A minibinder against a Nudix hydrolase domain

The starting design is a 79-residue minibinder that lays its fifth strand along a strand of its target, a Nudix hydrolase domain-containing protein from the Terrabacteria group. All structures and binding effects here are computed, not measured.

Target: MVKHSYGKNNWDLPGGKAEENESAEETAKREVHEEVGLEVRVEQLTGIYYDPNYDMHHFVFIANNDNNRVPQPSSPEILECRFCSRDELPKPISDFTCKRIEDALNHDRKHLFHTVGPRQWIE

Starting binder: NPNVKVYRFDTRNKDDDGDPIAIRPIAIIELLKDGGYRIRIRVVDAETGEILAERELRLKNEPRISLDFLLRPDGLSSQ

Predicted starting complex, target first:
């Protein structure tokens, strides 16, 4: 989990904008390394989430930390980062962030496509 | 075709039996003649080309794509 320096100073998944002809592994290496300084291996696509409010499509993947390093904030957008328990997610956090986490951990391959609404914030 | 953008996110996954399978999520964004956009999202088996899942939407604005990562400690349960 990463804590943003902007907006509500909220916790979210690390990630970023897709580039054409960039694999999921290449995107993870670029964005995750820039944000938290980790080298990761992408394992599984867990869901695709359409946010009509921003015309955004989120592709969510599980990735493993290859070297057991501790995540460190590595860009000005990131105030804090750490691994978190599923039952003790840090706050503030959106309902959308919680949904992506829960769906990924439940491994429901039959419900790959989702549409999401405006954020509900959890303090 | 300059009116088409293609995003491919080749990755590994597991089938229902837990065996390794290569998949290719693909997003195809097309600018239409009326100024709108069409996005096609396909998840295909990278070896056979079989479409495992797909969705198509027509949008007024150019769609954007984000990749988000749930990071796990190596060899541990997810958090």
């Amino acid at each position: 989990m990463v804590k943003h320096s902007y907006g509500k100073n909220n916790w979210d998944l690390p990630g970023g904008k897709a580039e054409e002809n960039e694999s999921a592994e290449e995107t993870a290496k670029r964005e995750v390394h820039e944000e938290v300084g980790l080298e990761v291996r992408v394992e599984q696509l867990t869901g695709i989430y359409y946010d009509p409010n921003y015309d955004m499509h989120h592709f969510v993947f599980i990735a493993n930390n290859d070297n057991n390093r501790v995540p460190q904030p590595s860009s000005p957008e990131i105030l804090e980062c750490r691994f978190c328990s599923r039952d003790e997610l840090p706050k503030p956090i959106s309902d959308f962030t919680c949904k992506r986490i829960e769906d990924a951990l439940n491994h429901d391959r039959k419900h790959l496509f989702h549409t999401v609404g405006p954020r509900q914030w959890i303090e | 075709n300059p009116n088409v953008k293609v995003y491919r996110f080749d990755t590994r996954n597991k089938d229902d039996d837990g065996d390794p399978i290569a998949i290719r999520p693909i997003a195809i964004i097309e600018l239409l003649k009326d100024g709108g956009y069409r996005i096609r999202i396909r998840v295909v088996d990278a070896e056979t080309g079989e479409i495992l899942a797909e969705r198509e939407l027509r949008l007024k604005n150019e769609p954007r794509i984000s990749l988000d990562f749930l990071l796990r400690p190596d060899g541990l349960s997810s958090q």

Binder residues 64 to 70 form backbone hydrogen bonds with target residues D55 to A63 on one side and P14 to A18 on the other. Binder I65, L67 and F69, joined by F9 from the first strand, cover a hydrophobic surface around target F59, F61 and a neighboring helix. The binder's third and fourth strands reach target I48, Y50 and F113. Each variant is made from and compared with the reference, the best design so far.

Y7F removes a hydroxyl from the binder's first strand, and predicted binding is unchanged. Either ring rests against target A18, E19 and E20, so the hydroxyl appears dispensable.

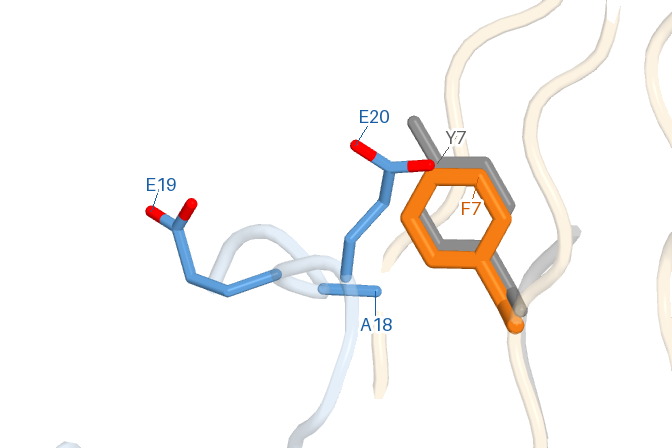
Y7F beside target A18, E19 and E20, with the old side chain gray, the new one orange and target residues blue. Dashes in these pictures mark polar contacts in a single prediction; only those that persist from model to model count as bonds in the text.

I41M, in the third strand, ranks level with the reference. Methionine keeps isoleucine's contacts with target H57, F59 and F113 but loses I48, suggesting some tolerance for hydrophobic shape.

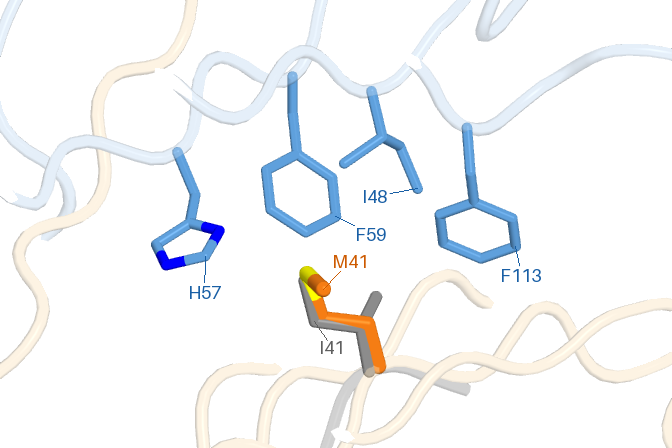
I41M with target I48, H57, F59 and F113.

D68N neutralizes a fifth-strand charge and is computed to be neither favorable nor unfavorable. The salt bridge to target R100 becomes a hydrogen bond, while the bond to target H58 and the backbone pairing survive. A neutral polar group seems sufficient.

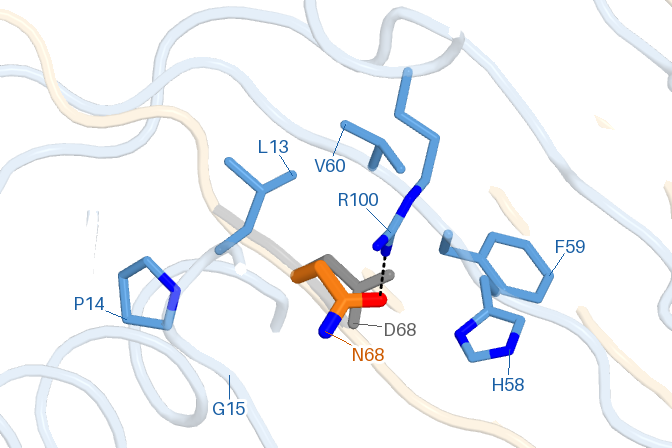
D68N with target L13, H58, F59 and R100.

Together, R12L, R55L and R72V leave predicted binding about the same. Position 12 only grazes the target either way. L55 loses a hydrogen bond to target T115 but stays against F113, and V72 gives up the salt bridge to target E43 and the bond to N64 while keeping its backbone pairing. These polar links look expendable, though new contacts, such as binder N13 with target L45, may compensate.

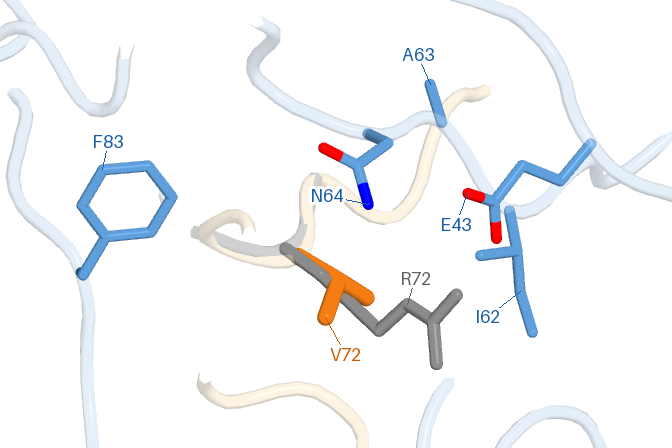
R72V with target E43, I62, A63 and N64.

F9R, in the first strand, is expected to reduce affinity sharply. Phenylalanine lies against target A18 and F59, whereas the arginine variant cannot be placed reliably. The likely cost is a charge introduced where a ring covers nonpolar surface.

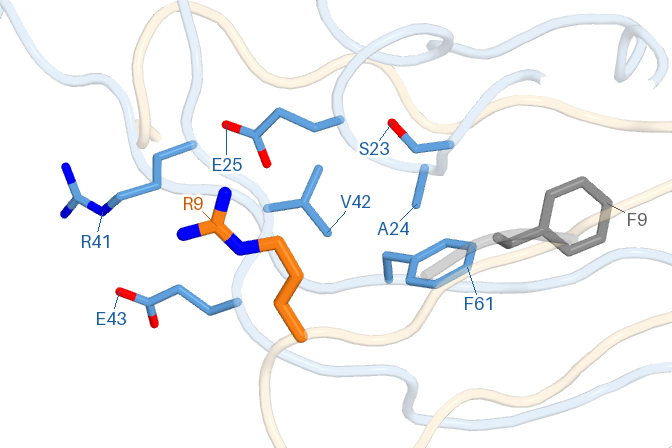
F9R overlaid on the reference pose, with target A24, V42, E43 and F61.

At the C-terminus, Q79S makes no appreciable difference to the ranking. Neither side chain holds a steady contact with the target in this design.

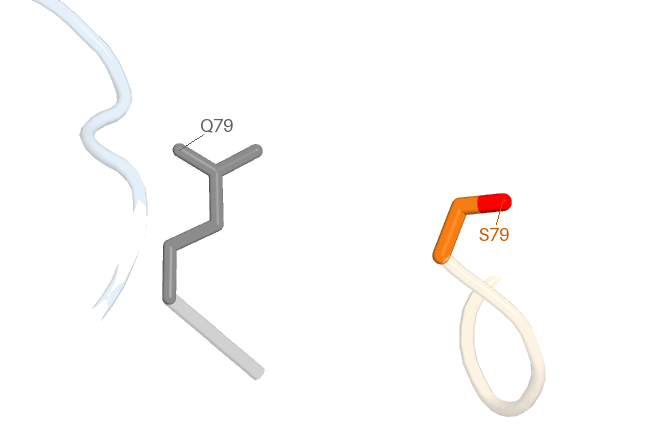
Q79S with the old binder overlaid on the new pose and no target residue close enough to draw.

L71Y, just past the fifth strand, is computed to be neutral. Leucine touches target P14 and V32, while tyrosine instead meets target N64, N65 and F83. Binder residues 12 to 14 gain hydrogen bonds as binder R72 loses polar links, so the changes may cancel.

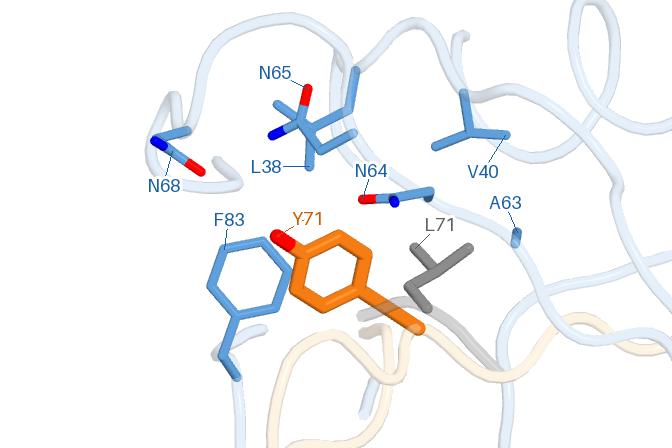
L71Y with target A63, N64, N65 and F83.

With R12T, predicted binding is unchanged. Threonine, like arginine and leucine, only brushes target E43 and Q44, so this first-strand side chain seems to matter little.

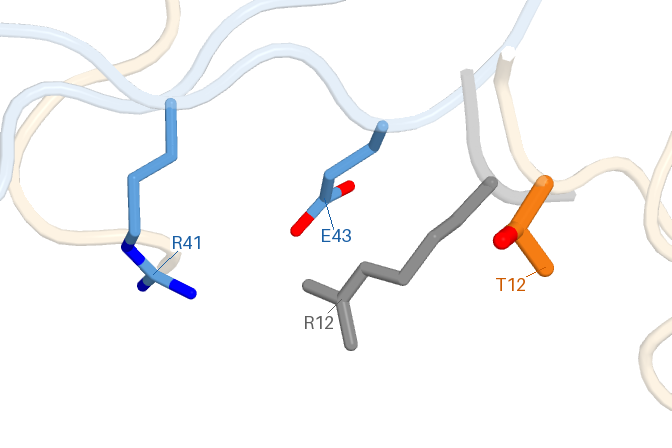
R12T with target R41 and E43.

F69K, in the fifth strand, ranks far lower. The phenylalanine nestles among target G15, T27, A28, V32, V42 and F61, and with lysine no dependable complex emerges. Burying a charge in this largely nonpolar pocket is probably too costly.

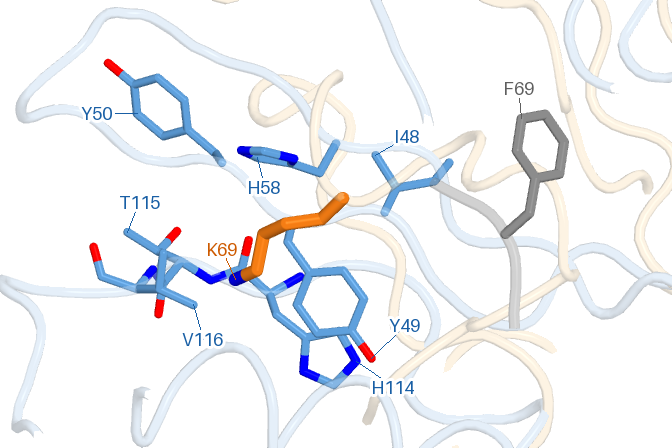
F69K overlaid on the reference pose, with target I48, Y50, H58 and T115.

Combining S66D, D68N and F69L is expected to leave affinity much as it is. D66 loses serine's hydrogen bond to the target G16 backbone, and N68 again bonds to target H58 and R100. L69 touches less of the pocket but reaches target A28, V32 and A63, and the strand pairing holds. At least in this company, a smaller hydrophobic residue seems able to replace the ring.

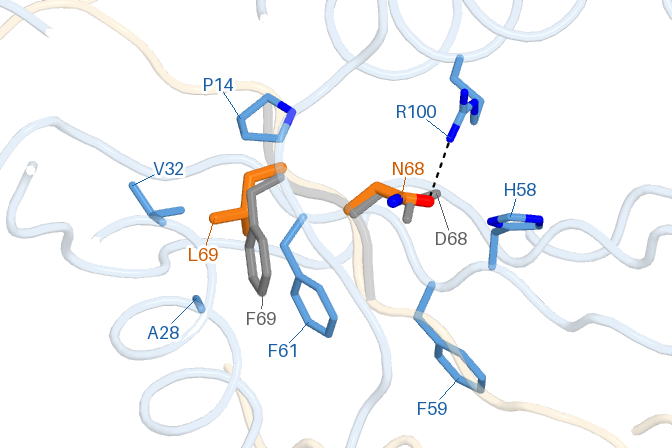
F69L and D68N with target A28, V32, H58, F61 and R100.

The variant with R8V, L57Y and E62S ranks alongside the reference. Positions 8 and 62 remain on the fringe of the interface. In the fourth strand, Y57 keeps the contact with target Y50 and adds H57, perhaps offset by the loss of binder R55's bond to target T115.

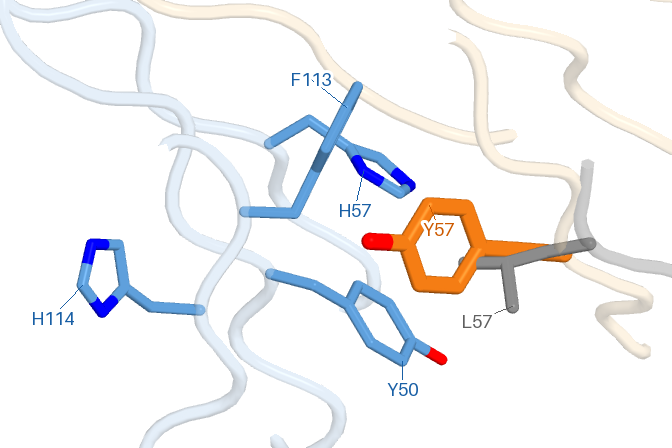
L57Y with target Y50, H57, F113 and H114.

L71R is expected to enhance affinity, and it replaces the starting design as the reference. The side chain leaves target P14 and V32 to lie against F83 and hydrogen-bond to N65. Binder L70 also gains target L13 and A104, although binder R72 loses bonds to target A63 and N64. Tyrosine reaches F83 too, without benefit, so arginine's hydrogen bond or the repacking next door is the likelier explanation.

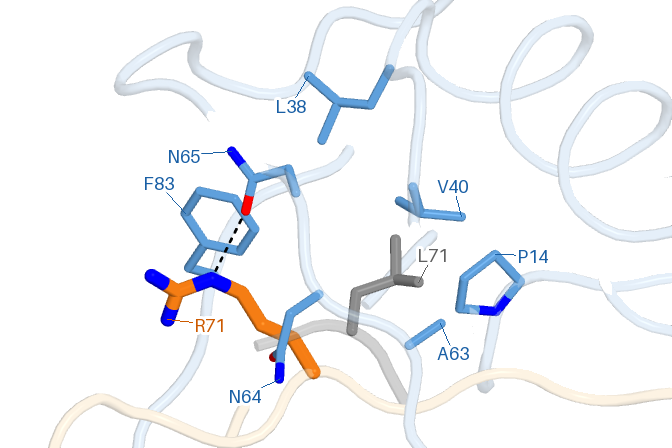
L71R with target P14, N64, N65 and F83.

On that background, V6L, V43F and L70Y are computed to be strongly unfavorable. In the reference, the V6 backbone bonds to target E20, V43 touches target L45 and L112, and L70 fits among target L13, I62, I101 and A104. The variant has no trustworthy binding mode. Every swap adds bulk, so crowding is plausible, but none can be singled out.

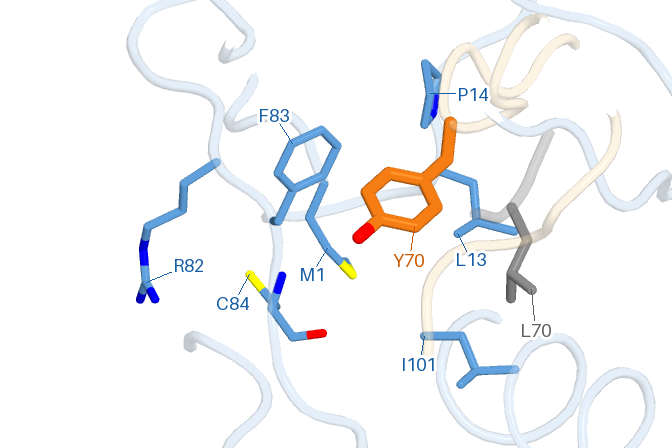
L70Y overlaid on the reference pose, with target L13, P14, F83 and I101.

Q79W improves predicted binding and is carried forward with L71R. In the L71R design, the terminal glutamine lies against target F83 and C84 and pairs with the C84 backbone. Tryptophan instead meets L105 on a target helix. Its broad ring may help by covering nonpolar surface, something the earlier serine could hardly do, though that swap has a different background.

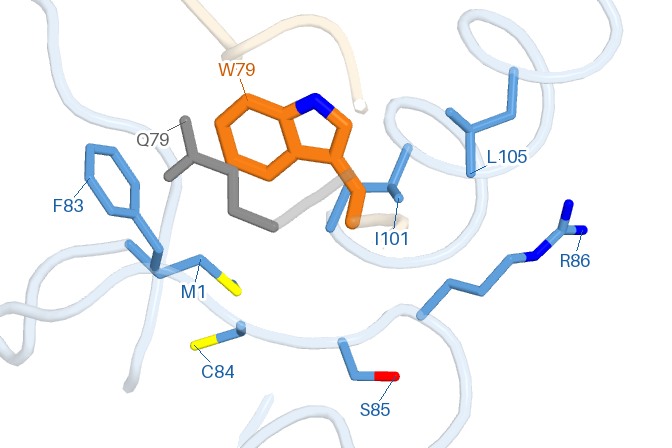
Q79W with target F83, C84, S85 and L105.

P25A, R64K and S66R together rank higher, and all join the reference. A25, in the second strand, keeps target F59 but releases L45. K64 reproduces arginine's contacts with target Y54 through H57. R66 trades a hydrogen bond to the target G16 backbone for one to G15 and stretches along G15, G16, M56 and H58. Binder T11 also gains bonds to the backbone of target E43 and Q44. The added reach at 66 is an attractive explanation, but no variant isolates it.

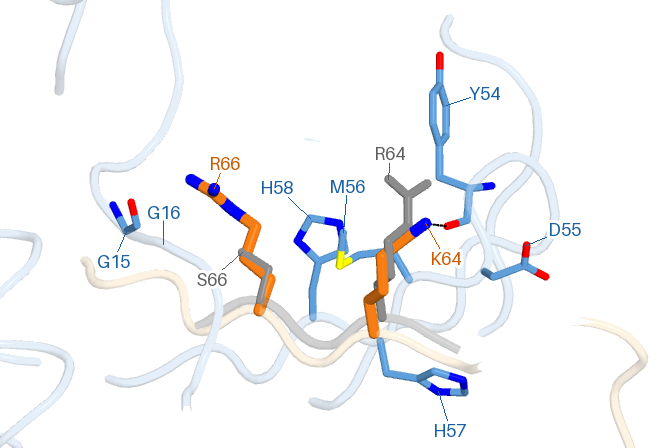
S66R and R64K with target G15, G16 and Y54 through H58.

P63R, in the loop entering the fifth strand, greatly reduces predicted binding. Both residues merely skim the target near D55, and although binder K64 loses its bond to the target Y54 backbone, the contacts do not explain so large a drop. Proline's rigidity may set up the strand for pairing.

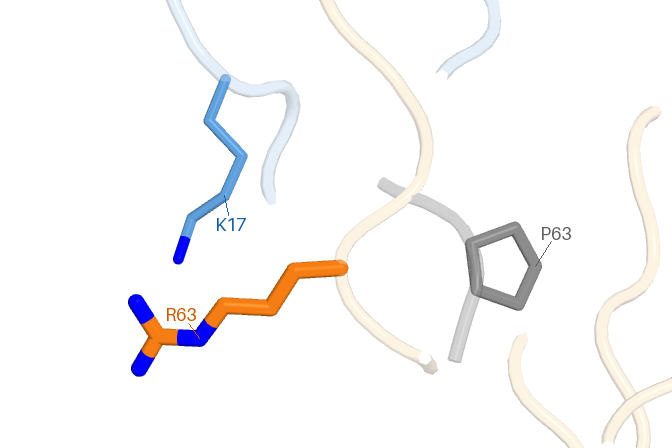
P63R with target K17, the old binder overlaid on the new pose.

F9M is computed to be unfavorable and is not kept. In this reference the ring spans target A18, A24, F59 and F61, while methionine retains only F59, and binder T11 loses its bonds to target E43 and Q44. Taken with F9R, this suggests that the site needs the ring's breadth as well as its hydrophobicity.

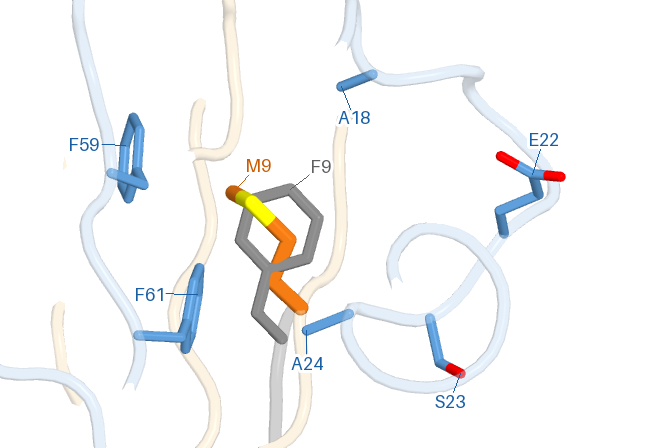
F9M with target A18, A24, F59 and F61.

The best design carries P25A, R64K, S66R, L71R and Q79W. It ranks far higher than the start, and its interface is predicted with confidence.

Final binder: NPNVKVYRFDTRNKDDDGDPIAIRAIAIIELLKDGGYRIRIRVVDAETGEILAERELRLKNEPKIRLDFLRRPDGLSSW

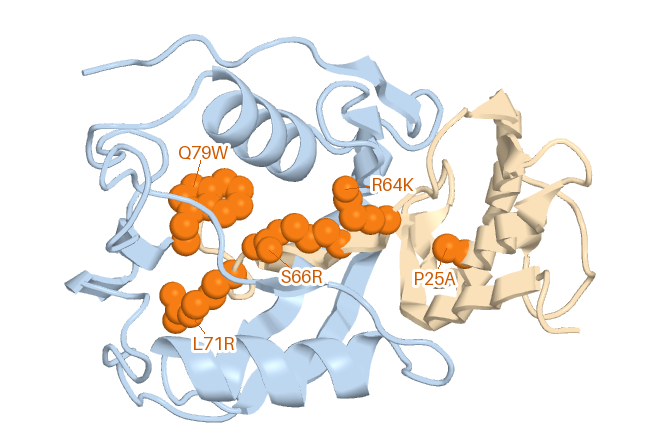
The final complex, with the target pale blue, the binder pale orange and side chains that differ from the start as orange spheres.

The predictions favor a binder that pairs residues 64 to 70 with the target backbone and covers the surface around target F59 and F61 with nonpolar side chains. On the binder, that means phenylalanine at 9, hydrophobic residues at 65, 67 and 70, and phenylalanine or possibly leucine at 69. Position 68 can be aspartate or asparagine, bonding to target H58 and R100. Beyond the strand, arginine is favored at 71 and tryptophan at 79, although the tail's placement is uncertain: in the final model W79 lies against target C84 and S85 rather than L105. Binder A25, K64 and R66 are favored as a set.

The swaps tried at binder positions 7, 12 and 41 change little. What the predictions argue against is a positive charge at 9 or 69, methionine in place of the ring at 9, arginine in place of P63, and enlarging 6, 43 and 70 together.